# Editing a minibinder against lumazine-binding protein

The target is lumazine-binding protein from Micrococcales, possibly a single domain of it.

Target sequence: MSEAAAVEAAVQQYVDGCKAADADAVRDAFDENSVMWGYLGPDYVTMTGAEFAANVVATAEPSGPEYSFEIHGITVTGDVAHAVLDERGFLGADFRNHFGLVKRDGAWRITSKVFTTV

Starting binder: QNKEEAIKALEKKIQFAQMFLIFIQAKIKRIPDDDEGEEEARRLEKMAKKLEKRISKLEKEEKELKSQ

Backbone model:
């Protein structure tokens, strides 16, 4: 498996967790020190990855057939990476997410999520 | 001191949950009135109800913490 494929798989874990409203899976996709910043409509919000899992994913319902996604924009430099996740039909909205990732102990984890609604 | 920090953390959670609820409710209003839209609206309505319960729980926790 290439490093780019491993980074894509890490983002796929986030996607699968969000689709299933599986807060534990989403928390595990994030590094323990992860943080996110972005725009929910016109509102600027910040929270940790753990807070996102516990307060957003845990309150969600599993996504319906309207949900779709695309993972792209993957770049890898050593043990750090960036990826883009476009989502449609998550929480009734469409999102573009910019992920920062690190590889620690043989596993890629999301350290940062910078996002907006589109 | 720790009590003040805990109250501020609760207020942040309440503010976010209230904003998220308003966001979800706005999405529900814009869903097309057809079979596919009804299913999406139903999912969002369940999320809104969960958020209302969470807000109520957080407000109760804040009130109790402030009253000790």
């Amino acid at each position: 498996m290439s490093e780019a494929a491993a980074v894509e798989a890490a983002v796929q874990q986030y996607v699968d967790g969000c689709k299933a409203a599986d807060a534990d899976a989403v928390r595990d996709a994030f590094d323990e020190n992860s943080v996110m910043w972005g725009y929910l409509g016109p509102d600027y919000v910040t929270m940790t990855g753990a807070e996102f899992a516990a307060n957003v994913v845990a309150t969600a319902e599993p996504s319906g057939p309207e949900y779709s996604f695309e993972i792209h924009g993957i770049t890898v430099t050593g043990d750090v990476a960036h990826a883009v996740l476009d989502e449609r039909g998550f929480l009734g909205a469409d999102f573009r997410n910019h992920f920062g990732l690190v590889k620690r102990d043989g596993a890629w984890r999301i350290t940062s999520k910078v996002f907006t609604t589109v | 001191q720790n009590k003040e920090e805990a109250i501020k953390a609760l207020e942040k959670k309440i503010q976010f949950a209230q904003m998220f609820l308003i966001f979800i409710q706005a999405k529900i209003k814009r869903i097309p009135d057809d079979d596919e839209g009804e299913e999406e609206a139903r999912r969002l309505e369940k999320m809104a109800k969960k958020l209302e319960k969470r807000i109520s729980k957080l407000e109760k926790e804040e009130k109790e913490l402030k009253s000790q």

All structures and effects of edits described here are computed predictions, not measurements.

## Design 1

Problem: Binder Glu40 lies against the like-charged target Glu66, while binder Arg43 salt-bridges that glutamate and touches target Glu61 and Gly64. Is it true that Glu40Lys with Arg43Thr leaves binding unaffected?

Solution: No, predicted binding drops, and the starting binder remains the baseline. The variant cannot be placed reliably on the target, so contacts offer no explanation.

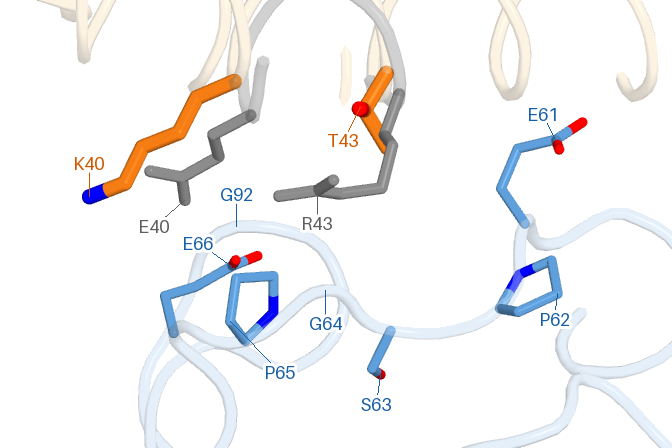
Glu40Lys and Arg43Thr near target Glu61 and Glu66, with old side chains gray, new ones orange and target residues blue. These views use one predicted model apiece and draw its polar contacts as dashes; the discussion ignores those that don't recur across predictions.

## Design 2

Problem: Binder Phe16 rests on target Val45, Met47 and Val56, binder Arg43 pairs with target Glu66, and binder Leu44 meets target Leu91 and Gly92. Is the effect of Phe16Trp, Arg43Thr and Leu44Met on affinity positive, negative or null?

Solution: Negative, as modelled, so the baseline stays. No dependable bound arrangement emerges, and no edit can be singled out.

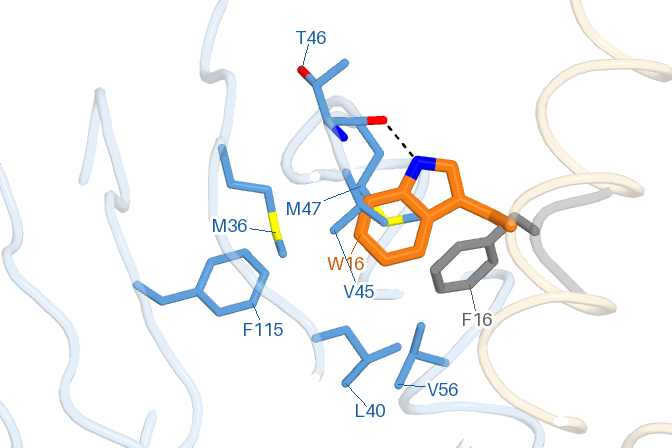
Phe16Trp near target Val45, Met47 and Val56.

## Design 3

Problem: Binder Glu40, in the second helix, still sits against target Glu66. Gain, loss or no change from Glu40Gln?

Solution: A large predicted gain, making this the baseline. Glutamine is similar in size but uncharged, so it keeps the contact and probably relieves repulsion between two carboxylates.

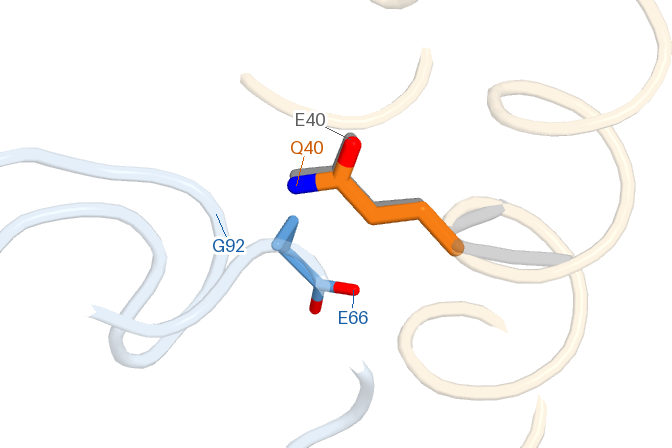
Glu40Gln beside target Glu66 and Gly92.

## Design 4

Problem: Binder Lys13 has no lasting target contact, and binder Lys46 touches target Glu61. What is the net effect of Lys13Asp with Lys46Arg?

Solution: A net gain in predicted binding, and both edits are kept. Asp13 grazes target Asn55, while Arg46 adds a salt bridge to target Glu61. Arginine's broad guanidinium group pairs well with carboxylates, a plausible reason, though neither edit is tested alone.

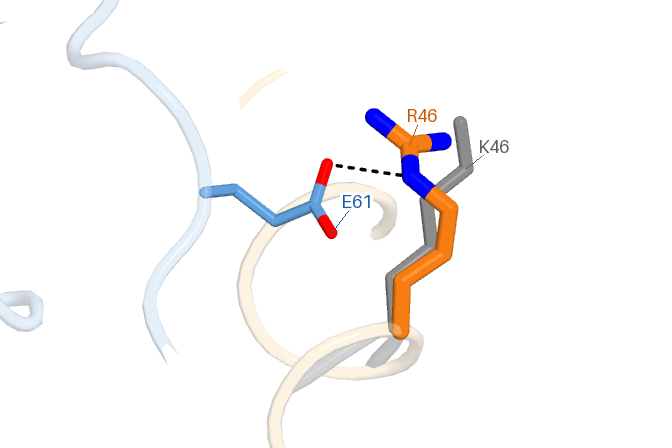
Lys46Arg beside target Glu61.

## Design 5

Problem: Binder Phe20 lies on target Val56 and Leu91, while binder Arg42 and Lys53 lack regular target partners. Would Phe20Thr, Arg42Glu and Lys53Gln together be an upgrade?

Solution: No, a predicted downgrade, so the baseline holds. Thr20 keeps target Val56 but loses Leu91, and binder Phe16 and Met19 lose hydrophobic contacts too. A small polar residue may cover this nonpolar patch poorly, though the other edits could contribute.

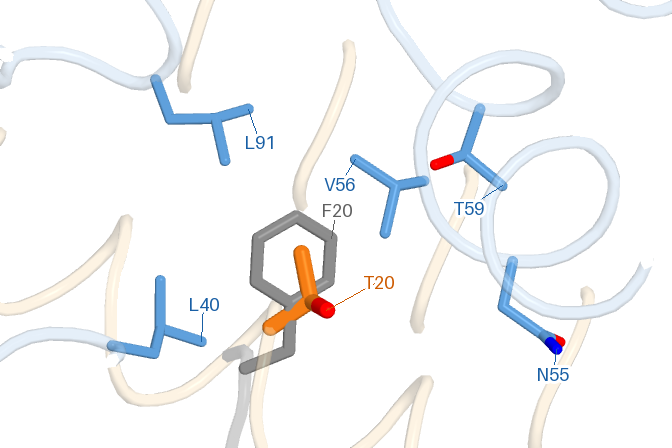
Phe20Thr near target Leu40, Val56 and Leu91.

## Design 6

Problem: Binder Gln40 touches target Glu66, binder Arg46 salt-bridges target Glu61, and binder Arg54 hydrogen-bonds to target Asn55. Would Gln40Lys, Arg46Glu and Arg54Lys leave binding unaffected?

Solution: No, predicted binding falls sharply, and the edits are dropped. Lys40 still touches target Glu66, and Lys54 hydrogen-bonds to target Asn55 and the backbone of target Ala54. Glu46 replaces the salt bridge with a like charge against target Glu61, a likely but unisolated cause.

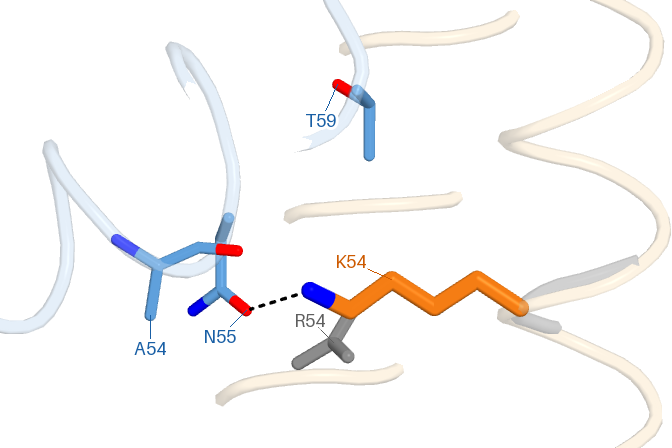
Arg54Lys near target Ala54, Asn55 and Thr59.

## Design 7

Problem: Binder Leu44 sits against target Leu91 and Gly92, and binder Arg54 hydrogen-bonds to target Asn55. Is the effect of Leu44Tyr with Arg54Glu positive, negative or null?

Solution: Strongly negative in the prediction, so the baseline stands. The complex is too uncertain to read contacts from. Tyrosine may crowd the target loop, or glutamate may be unsuited to this acidic surface.

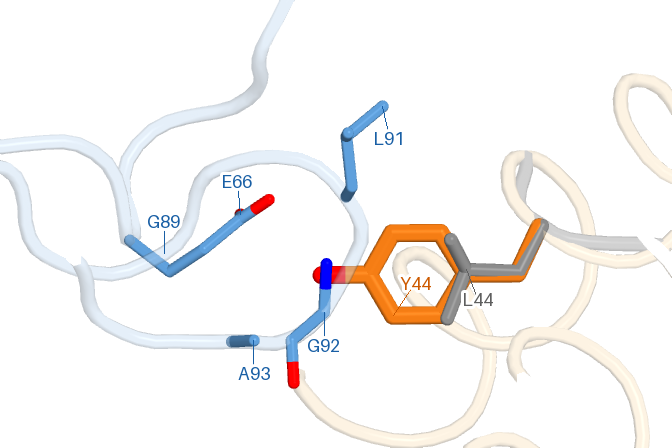
Leu44Tyr overlaid on the baseline's pose, near target Leu91, Gly92 and Ala93.

## Design 8

Problem: Binder Phe16 now touches target Leu40, Met47, Asn55 and Val56. Binder Lys27 meets target Gly92 and Ala93, and Ile31, in the binder's loop, has no consistent target contact. Gain, loss or no change from Phe16Ile, Lys27Gln and Ile31Phe?

Solution: A large computed gain, and all three enter the baseline. Ile16 settles against target Met47, Glu51 and Asn55. Gln27 keeps target Gly92, which Phe31 brushes, and binder Asp13 gains a hydrogen bond to target Asn55 despite nearing the like-charged target Glu51. The smaller isoleucine may let the first helix seat better, but the credit cannot be divided.

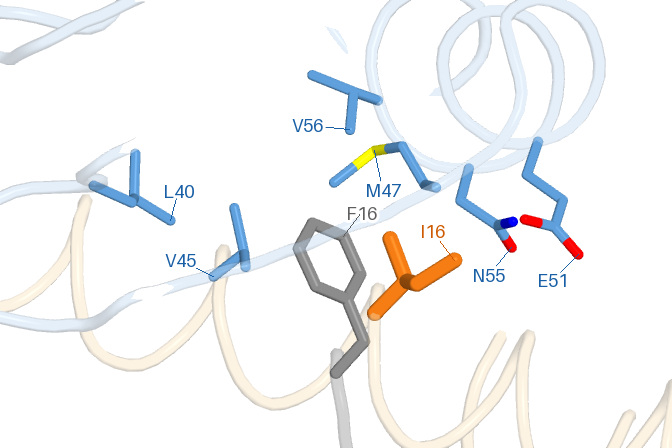
Phe16Ile near target Met47, Glu51 and Asn55.

## Design 9

Problem: Binder Gln27 contacts target Gly92, and binder Leu58 just reaches target Asn55. What is the net effect of Gln27Met with Leu58Met?

Solution: Essentially none is predicted, and the baseline stays. Both methionines keep the old contacts, and binder Phe31 rests more fully on target Gly92 without evident benefit.

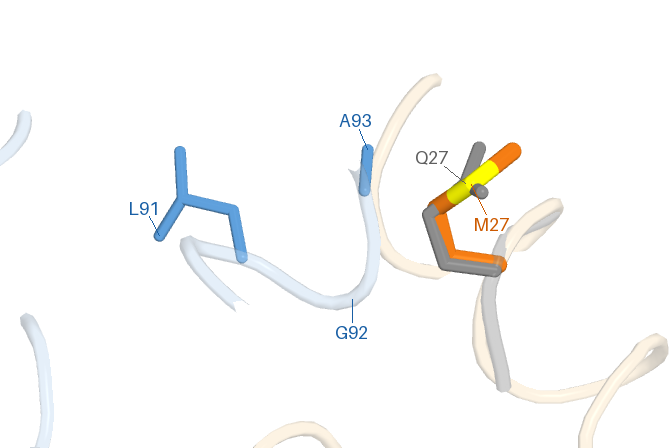
Gln27Met beside target Leu91, Gly92 and Ala93.

## Design 10

Problem: Binder Phe20 now covers target Leu40, Met47, Val56 and Leu91. Suppose Phe20Val is swapped in. Is that an upgrade?

Solution: No, the prediction is more of a wash, so Phe20 stays. Val20 only skims target Leu40 and Val56, but binder Phe23 picks up target Leu91 and Thr117, perhaps compensating. Unlike the earlier threonine, valine is wholly nonpolar, although those designs also differ elsewhere.

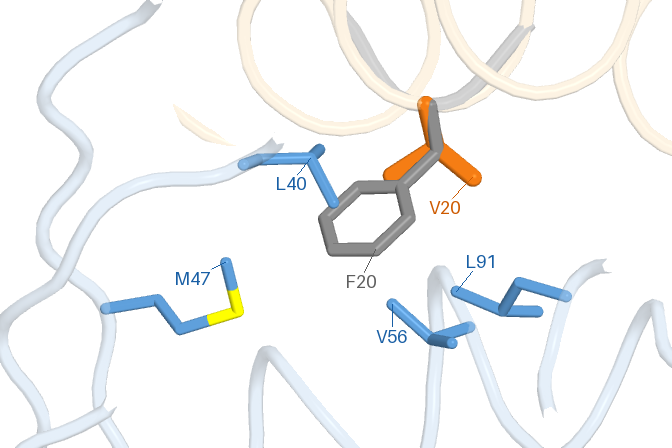
Phe20Val near target Leu40, Met47, Val56 and Leu91.

## Design 11

Problem: Binder Arg43 touches target Glu61 and salt-bridges target Glu66. Is it true that Arg43Ser leaves binding unaffected?

Solution: Yes, predicted binding is about the same, and the baseline is retained. Ser43 loses the bridge and hardly reaches target Glu61, suggesting that this ion pair adds little here.

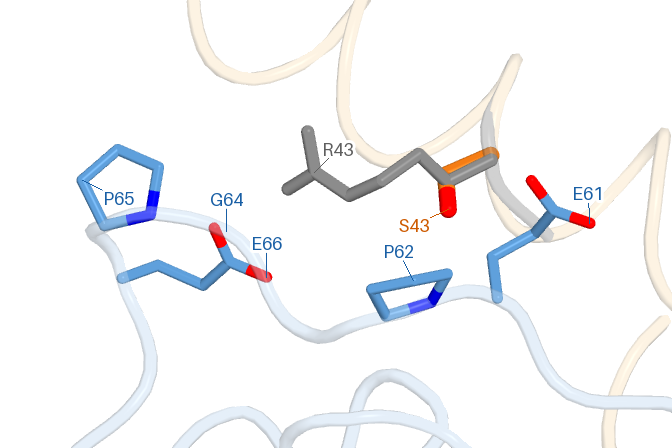
Arg43Ser near target Glu61 and Glu66.

## Design 12

Problem: Binder Lys50 lies along target Thr59 and salt-bridges target Glu61. Is the effect of Lys50Ile positive, negative or null?

Solution: Roughly null, as computed, so Lys50 stays. Ile50 keeps the contact with target Thr59. The lost bridge may be dispensable because binder Arg46 also pairs with target Glu61.

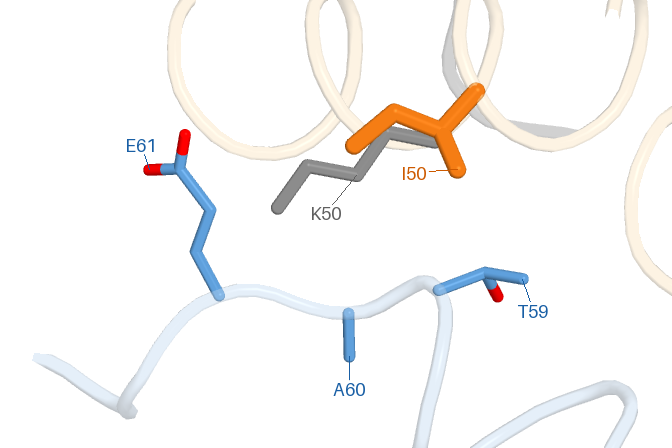
Lys50Ile beside target Thr59, Ala60 and Glu61.

## Design 13

Problem: Binder Gln27 rests against target Gly92. Gain, loss or no change from Gln27Val?

Solution: No appreciable change is predicted, and the baseline holds. Valine meets the same glycine, as glutamine and methionine do, so this contact seems to need no particular chemistry.

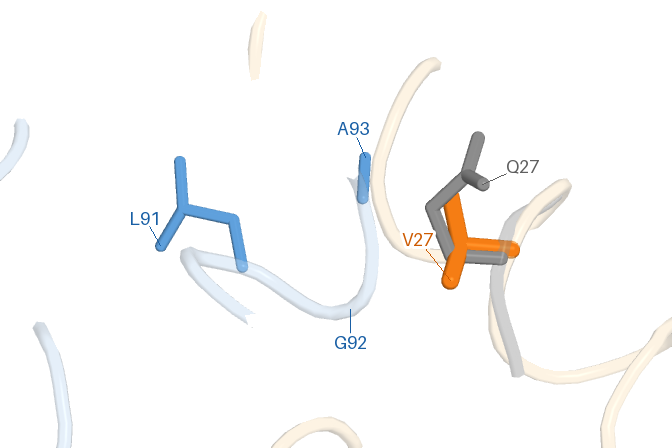
Gln27Val beside target Leu91, Gly92 and Ala93.

## Design 14

Problem: Binder Arg43 spans target Glu61 and Glu66. Suppose Arg43Tyr is swapped in. Would that be an upgrade?

Solution: No, a modelled downgrade, so Arg43 stays. Tyr43 lies against target Glu61 and hydrogen-bonds to its backbone, but the bridge to target Glu66 is gone. Serine loses that bridge harmlessly, so the bulky ring may be responsible, though the contacts do not show how.

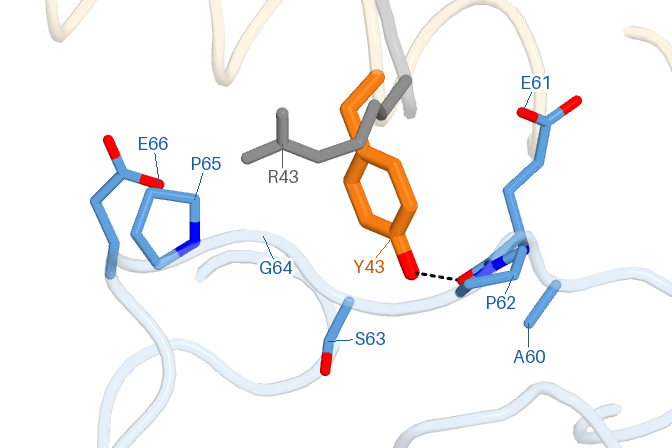
Arg43Tyr beside the target loop from Ala60 to Glu66.

## Design 15

Problem: Binder Lys50 touches target Thr59 and pairs with target Glu61. Would Lys50Ser leave binding unaffected?

Solution: Yes, essentially unaffected in the prediction, and the baseline stands. Like isoleucine, serine keeps target Thr59 and gives up the bridge, again suggesting that this charge is optional.

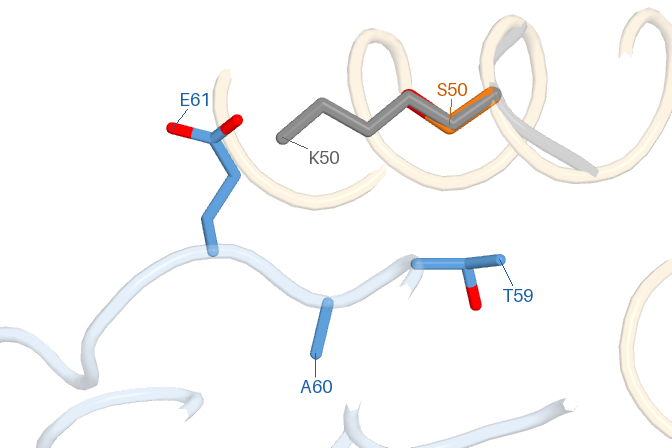
Lys50Ser beside target Thr59, Ala60 and Glu61.

## Design 16

Problem: Binder Phe23 nestles among target Leu40, Gly41, Ala93 and Phe95. Is the effect of Phe23Leu positive, negative or null?

Solution: Negative for predicted affinity, so Phe23 stays. Leu23 retains only target Leu40. Hydrophobicity alone seems insufficient, probably because the ring's reach is needed to span this site.

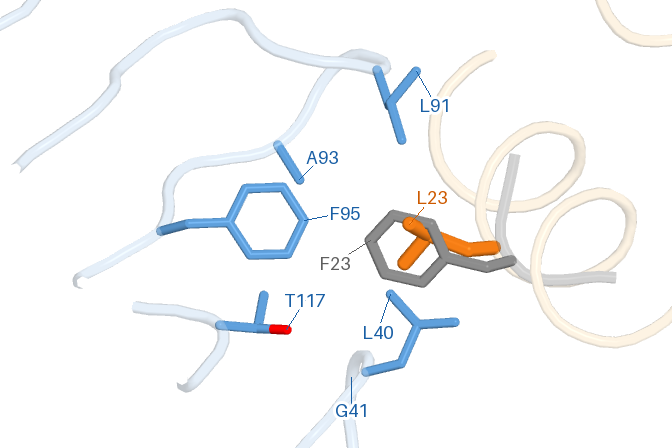
Phe23Leu near target Leu40, Gly41, Ala93 and Phe95.

## What does this target want from a binder?

The best binder is Design 8, predicted to bind far better than the start. It carries Lys13Asp, Phe16Ile, Lys27Gln, Ile31Phe, Glu40Gln and Lys46Arg.

Final binder: QNKEEAIKALEKDIQIAQMFLIFIQAQIKRFPDDDEGEEQARRLERMAKKLEKRISKLEKEEKELKSQ

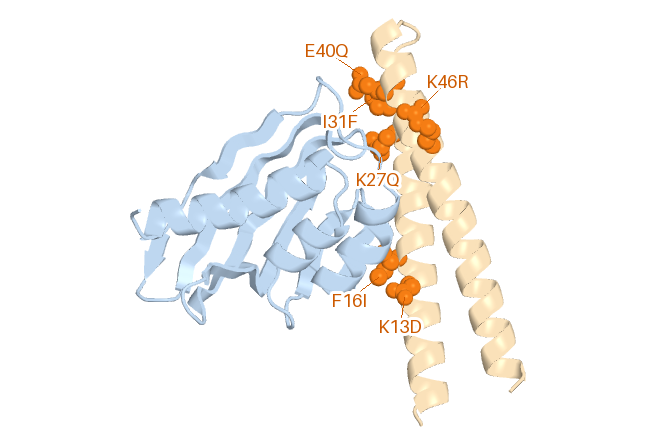
The final complex, with the target pale blue, the binder pale orange and side chains that differ from the start as orange spheres.

The predictions favor a nonpolar face on the binder's first helix, where Ile16, Met19, Phe20 and Phe23 cover target Leu40, Val45, Met47, Val56, Leu91 and Phe95. Position 23 prefers phenylalanine to leucine, whereas position 20 accepts valine. Nearby, binder Lys12 salt-bridges target Glu51, and binder Asp13 hydrogen-bonds to target Asn55.

On the second helix, the clearest preference is neutral glutamine over glutamate at position 40, facing target Glu66. Combined edits also point to Arg46 against target Glu61, Leu44 on target Leu91 and Arg54 at target Asn55. Binder Met47 and Leu51 add packing that no edit tests. Binder positions 27 and 50 are tolerant, and the salt bridge from either 43 or 50 can go at little predicted cost.

The predictions argue against acidic side chains facing target Glu66 and probably Glu61, and against tyrosine at binder position 43. Binder Trp16, Thr20, Lys40, Thr43, Tyr44 and Glu54 deserve caution, but each fares poorly only alongside other edits, so their individual effects remain unknown.